We start with a nanobody of 120 residues: DVQLVESGGGLVQPGGSLRLSCAASGDISSINRMGWYRQAPGKQRELVATIGSNGRKIYADSVKGRFTISRDNAKNTVYLQMNSLRPEDTAVYYCNAIKALSVDYTYDYWGQGTLVTVSS

Its target is a helix-turn-helix type 11 domain-containing protein from Prevotellaceae: MELRNEIHRLNSLHRLIKMCNTGSPDELAHKLHISKRHLYNVLDDLRALGAKIDYSRSDYTFYYTNSFELHLVLII

This is the structural model for those sequences.
Amino acid sequence: MELRNEIHRLNSLHRLIKMCNTGSPDELAHKLHISKRHLYNVLDDLRALGAKIDYSRSDYTFYYTNSFELHLVLII
Amino acid sequence: DVQLVESGGGLVQPGGSLRLSCAASGDISSINRMGWYRQAPGKQRELVATIGSNGRKIYADSVKGRFTISRDNAKNTVYLQMNSLRPEDTAVYYCNAIKALSVDYTYDYWGQGTLVTVSS
Repeated sequence: MELRNEIHRLNSLHRLIKMCNTGSPDELAHKLHISKRHLYNVLDDLRALGAKIDYSRSDYTFYYTNSFELHLVLII
Repeated sequence: DVQLVESGGGLVQPGGSLRLSCAASGDISSINRMGWYRQAPGKQRELVATIGSNGRKIYADSVKGRFTISRDNAKNTVYLQMNSLRPEDTAVYYCNAIKALSVDYTYDYWGQGTLVTVSS
């Protein structure tokens, strides 16, 4: 159960960043039902997988600056 | 099932301008964002500019104030107006479209690229 929640959260974060529709860090943490500290840890996980992530203060969104793709599936 | 056709690349002097076009065709109903990436020799493909279906635009810091992305909804075409071009803008420019397939999936479509060379 916990692993499924983490995979879902990572996929949801990836989709929001990809669509440039995350909101501010506070808003994004609320959308994902996690603390801001946990959010930054998940963002660092994406960076460790090869993503380059910046934040736009004017558009209130995180976004990728490289062509990053994420393919996480749970096979059961 | 989505085709992207770029045009407008070429050779230009520093300080010059070019306008890139990218026409989307095929199954385009669920395209959420379109944009431009570029890749210089030996470098990663990097974001230049992107525009959402709601008209919201994001630019890389290196091109802000010089490049403008725009979209013609009737033609399903996005444009990149590139002004005040510099040698470091030399790259192959790729059109990108992002399609939302489901809550868990997006899919990227890419054009074949158009070369922009900024050189004296």

Numbering runs sequentially along each chain, with no antibody scheme. The binder gathers its CDRs around the end of a target helix, where N32, R33, I98 and T106 all touch target M19. Binder D108 forms a salt bridge with target K18, close to the like charge of target E69. In CDR2, R56 hydrogen-bonds to the target backbone and I58 rests against target C20 and Y63, while the framework lies along target Y63, T65 and S67.

Every structure and every effect of a substitution here is inferred from computation, not measured. Each step modifies the best design so far, which we call the working design.

We first try R33P, Y59S, D104N and D108S, and predicted binding is severely impaired. The binder gives up the side chains that bonded to the backbone of target M19 and paired with target K18. No reliable pose emerges, so we cannot see which change matters.

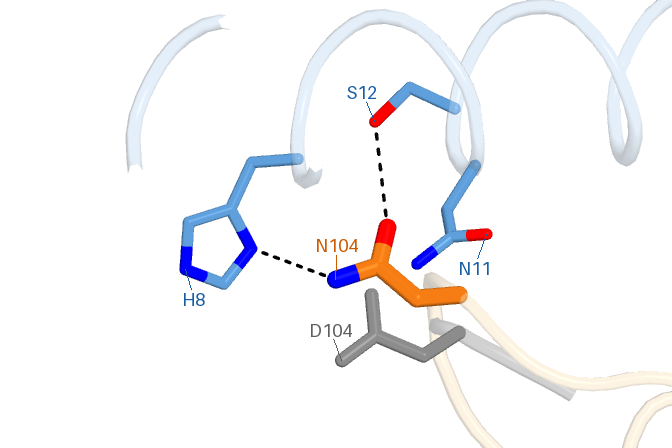
Binder D104N near target H8, N11 and S12, with the old side chain gray, the new one orange and target residues blue. Throughout, dashed lines are the polar contacts of just the one model drawn; the text goes by what most predictions agree on, which may be fewer bonds.

N32D with R33M is predicted to reduce affinity sharply. Both new side chains still touch target M19, but methionine cannot donate arginine's hydrogen bond to its backbone. That loss may be costly, or the cost may lie in placing aspartate against a nonpolar side chain.

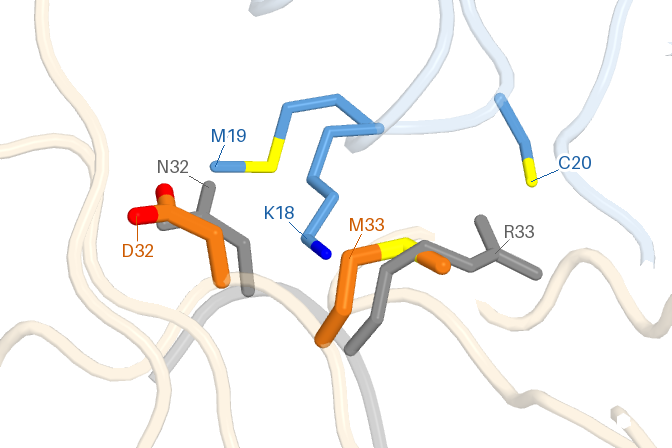
Binder R33M and N32D beside target K18, M19 and C20.

With N32I and D108W, the binder is expected to hold the target far less firmly, and its placement is uncertain. Isoleucine looks a reasonable neighbor for target M19, but tryptophan has no charge to offer target K18.

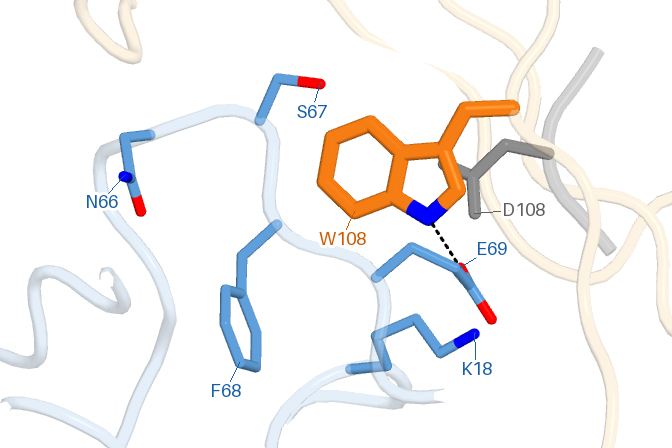
Binder D108W among target K18, S67, F68 and E69.

Under R56Y and D108Q, computed binding is badly impaired, again without a trustworthy pose. The arginine that bonded to the backbone of target C20 and D59 is gone, and glutamine, though polar, cannot form the salt bridge.

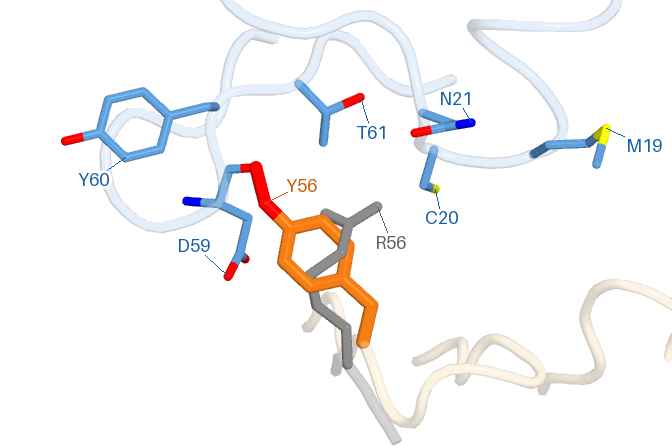
Binder R56Y near target C20, N21 and D59.

Next, I58V with A100P is predicted to reduce affinity. Valine keeps the contacts with target C20 and Y63, and proline presses on target M19, which alanine only grazed. These contacts do not explain the decline.

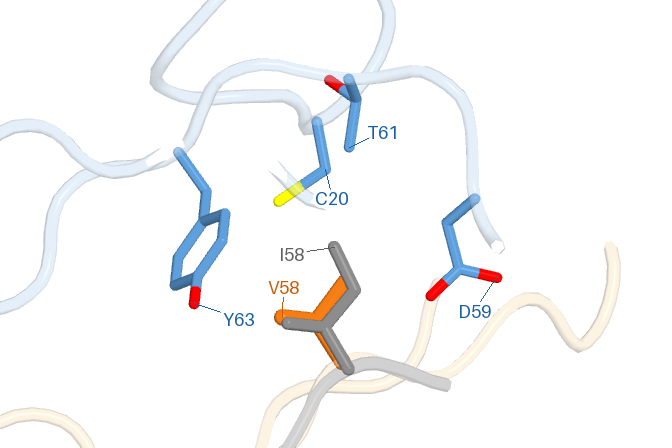
Binder I58V facing target C20, T61 and Y63.

With A100D and T106V, the modelled binder holds the target more firmly, and both substitutions enter the working design. Where alanine offered little, D100 makes a salt bridge with target R15 and leans on target M19. V106 trades threonine's hydroxyl for a methyl, keeping target R15 and M19 and adding K18, whose long carbon stems plausibly suit a nonpolar partner. Elsewhere, binder W110 gains a hydrogen bond to target E69, while binder V103 loses its backbone bond to target R15. Either substitution, or both, could be responsible.

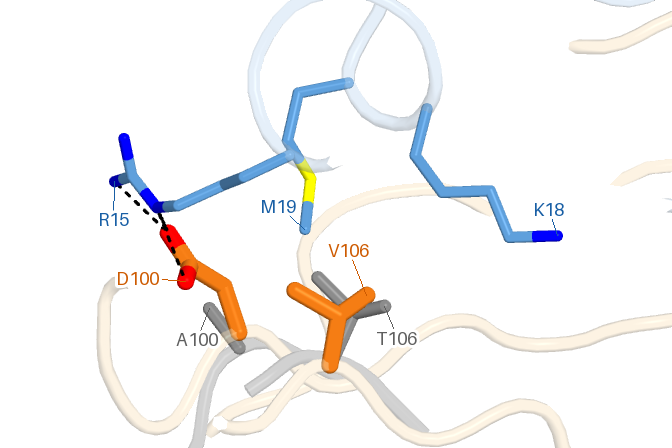
Binder T106V and A100D against target R15, K18 and M19.

Under N32E, R33Y, S102E and V106A, predicted binding is greatly impaired. The pose is unresolved, so we can only suspect the surroundings of target M19, which receive a negative charge and a bulky ring while losing valine's branches.

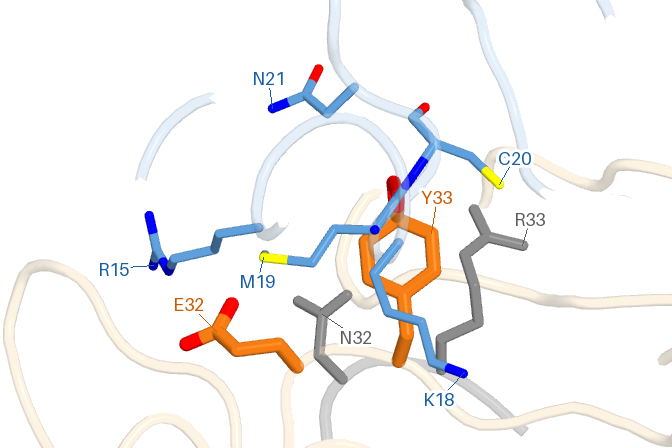
Binder R33Y and N32E around target K18, M19 and C20.

R56N with Y59I is predicted to roughly preserve affinity, and the working design stays. Asparagine only brushes target C20, losing arginine's backbone bonds, while binder I58 picks up target D59. Binder position 59 has no lasting contact before or after. The arginine's bonds therefore appear dispensable here.

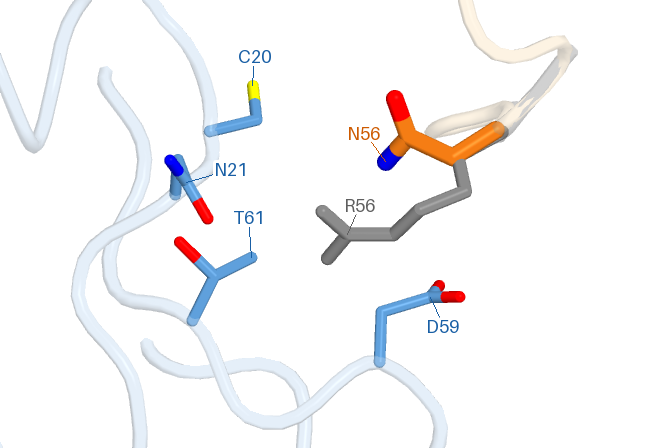
Binder R56N beside target C20, N21 and D59.

With R33G, I58L, S102M and V103N, the binder is expected to hold about as firmly, and we carry nothing forward. Leucine covers target C20 and Y63 as isoleucine did. Binder positions 33, 100 and 106 let go of target M19, and positions 102 and 103 ease off the helix. New hydrogen bonds, from binder D104 to target S12 and binder Y105 to target H71, may compensate.

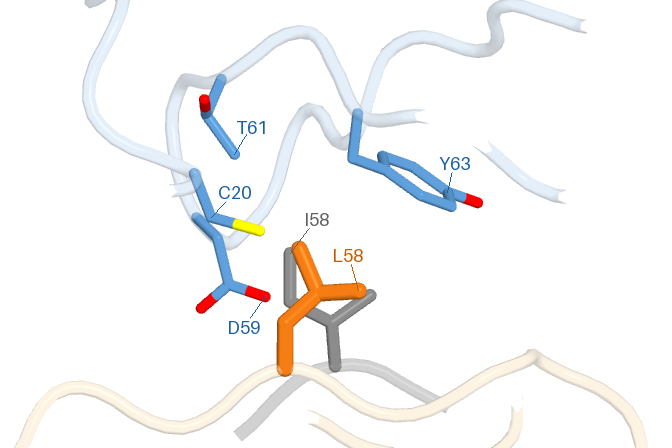
Binder I58L next to target C20, T61 and Y63.

Under R33I, Y59S, D100S and D108N, modelled binding is heavily impaired, and no dependable structure results. Neutralizing both aspartates removes the partners of target R15 and K18. That seems a likelier cause than losing binder R33, which the previous step tolerated.

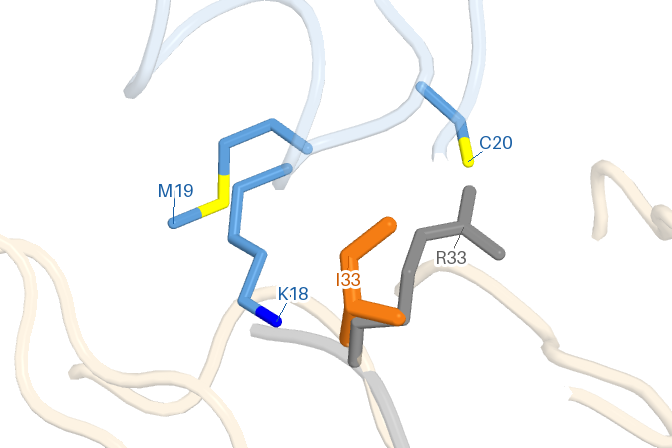
Binder R33I near target K18, M19 and C20.

R33D with I58W is predicted to cut affinity steeply, leaving the pose in doubt. Aspartate reverses the charge beside target M19 and cannot donate a hydrogen bond to its backbone. Tryptophan may also be too large for isoleucine's place against target C20 and Y63.

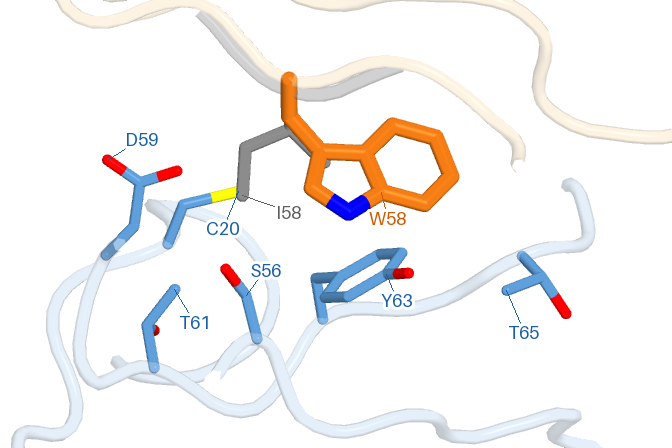
Binder I58W, laid onto the earlier design's pose, with target C20, T61 and Y63.

With Y59F and D108H, the computed hold is far weaker, and the binder finds no convincing position. Binder Y59 had no persistent contact, and an earlier step tolerated isoleucine there. Suspicion thus falls on histidine, which lacks the negative charge that paired with target K18.

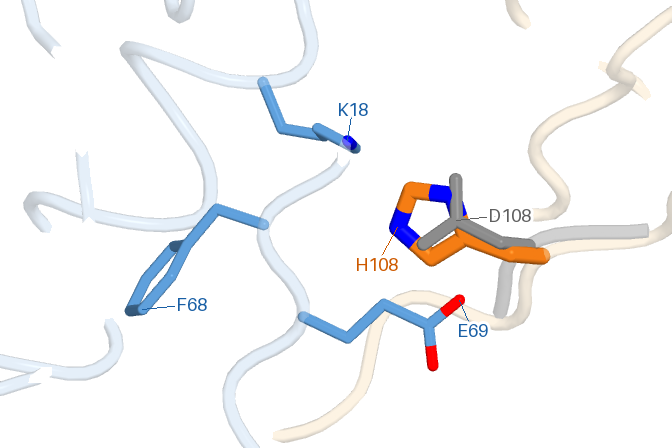
Binder D108H beside target K18, F68 and E69.

Under R33M and V103D, predicted binding is impaired. Methionine again lies against target M19 and C20 without the hydrogen bond. Aspartate gives up valine's contact with target H8 and S12 and merely skims target R15, while binder R56 loses its bond to target D59. Any of these losses could contribute.

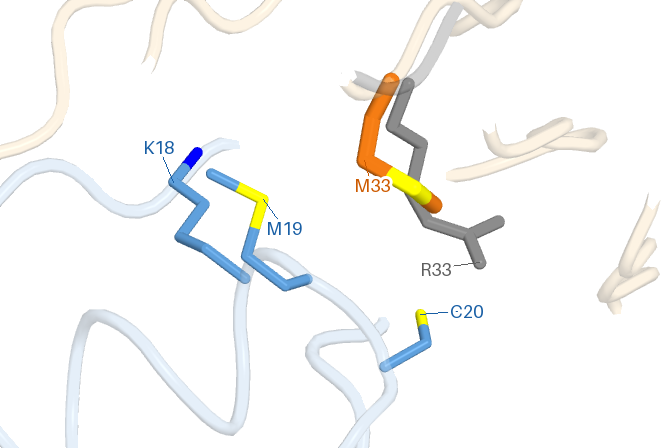
Binder R33M against target K18, M19 and C20.

N54D with I98V is predicted to enhance affinity, and both join the working design. Binder position 54 stays out of regular contact. The smaller valine keeps target K18 but releases target M19, and binder D108 now nestles against that lysine, although binder R56 loses its bond to target D59. A better fit around target K18 is one reading, but we cannot separate the substitutions.

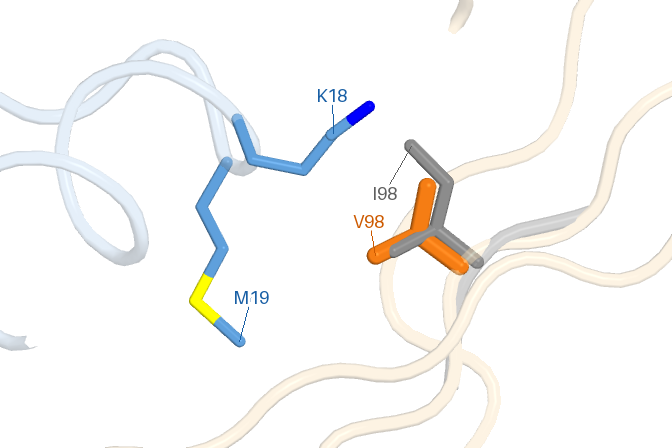
Binder I98V beside target K18 and M19.

With K57R, V106L, Y107H and D108G, the modelled binder holds much less firmly. Position 57 still only grazes target D59, and leucine adds contact with target M19. However, histidine drops tyrosine's contact with target H71, glycine abandons target K18 and E69, and binder W110 loses its bond to that glutamate. The missing salt bridge is again a likely contributor.

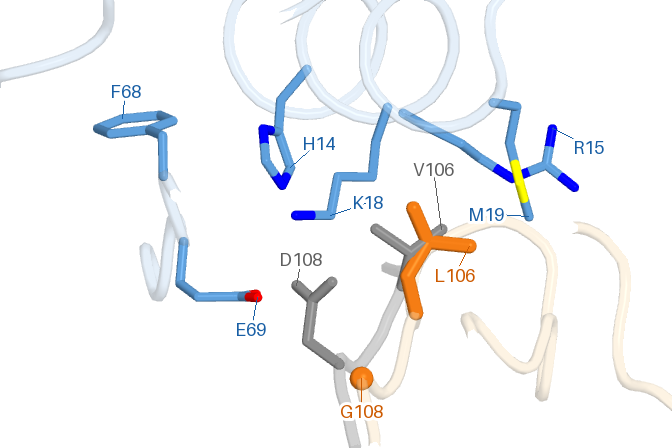
Binder V106L and D108G with target R15, K18, M19 and E69.

Under I58M and D108Y, computed binding is strongly impaired. Yet methionine extends its reach to target D59 and T61, and tyrosine lies against target K18, E69 and H71, hydrogen-bonding to target H14 and the backbone of target L70. These additions apparently cannot repay the loss of the salt bridge and of binder Y107's contact with target H71.

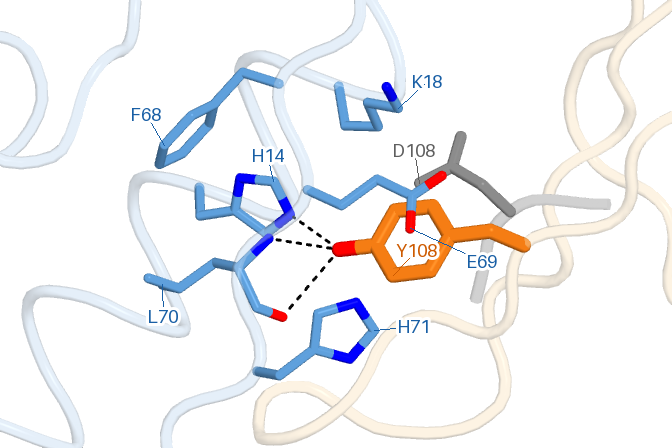
Binder D108Y among target H14, K18, E69, L70 and H71.

R33H with Y107A is predicted to reduce affinity. Histidine keeps the backbone bond to target M19 but loses target C20. Alanine falls short of target H71, and binder D108 sits less snugly on target K18. Thinner packing may be the cause.

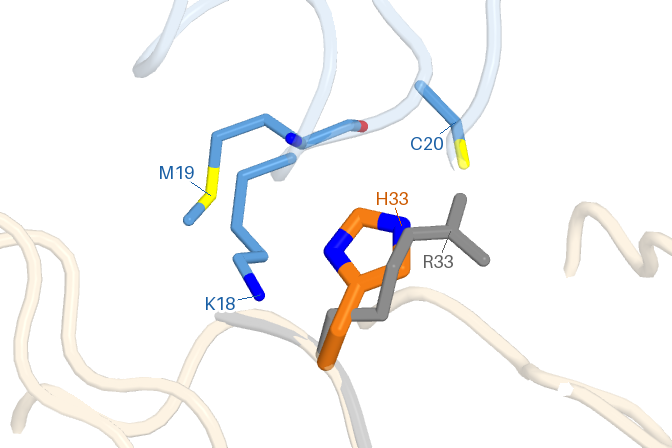
Binder R33H near target K18, M19 and C20.

With R33M, G52A, V103P and Y107E, the binder is expected to hold more firmly, and we keep all four. Methionine covers target M19 and C20, and the hydrogen bond to the M19 backbone now comes from binder R56, which also meets target N21. Binder I58 gains target D59. A52 has no stable contact, P103 only brushes the helix, E107 leaves target H71, and binder V106 and D108 lose packing against target K18. Since R33M also appeared in two losing steps, its effect probably depends on its company, or the other substitutions supply the gain.

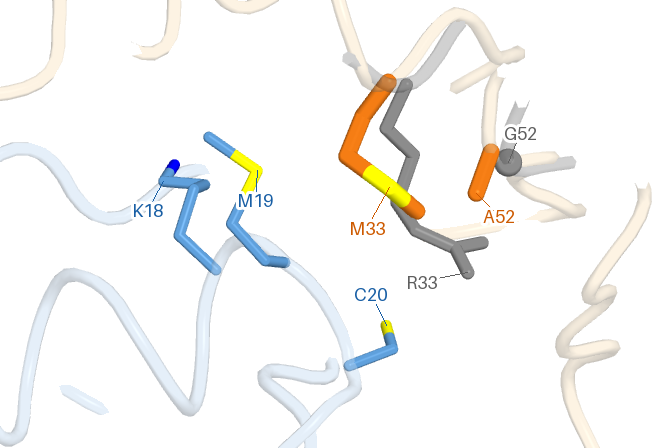
Binder R33M and G52A with target K18, M19 and C20.

That gives the best design overall, carrying R33M, G52A, N54D, I98V, A100D, V103P, T106V and Y107E, and predicted to bind far better than the start: DVQLVESGGGLVQPGGSLRLSCAASGDISSINMMGWYRQAPGKQRELVATIASDGRKIYADSVKGRFTISRDNAKNTVYLQMNSLRPEDTAVYYCNAVKDLSPDYVEDYWGQGTLVTVSS

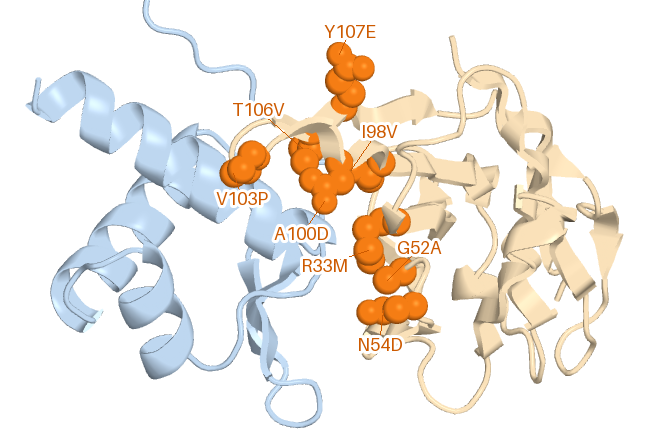
The whole final complex, target pale blue and binder pale orange, with side chains that differ from the start as orange spheres.

So what does this target want? The predictions favor acidic side chains facing its basic helix: binder D100 for target R15, and above all binder D108 for target K18. Every step that replaces D108 fares far worse, although none changes it alone. They also favor modest nonpolar side chains around target K18 and M19, such as valines at binder positions 98 and 106, and isoleucine or perhaps leucine at 58 against target C20 and Y63. Binder positions 33 and 56 are more negotiable, with methionine and arginine in the best design. The framework's Y37, R45, L47 and W110, never varied, support the stretch from target Y63 to E69.

The predictions disfavor combinations that put an acid at binder position 32 or 33, tryptophan at 58, or anything tried in place of aspartate at 108, even when the replacement touches more of the target.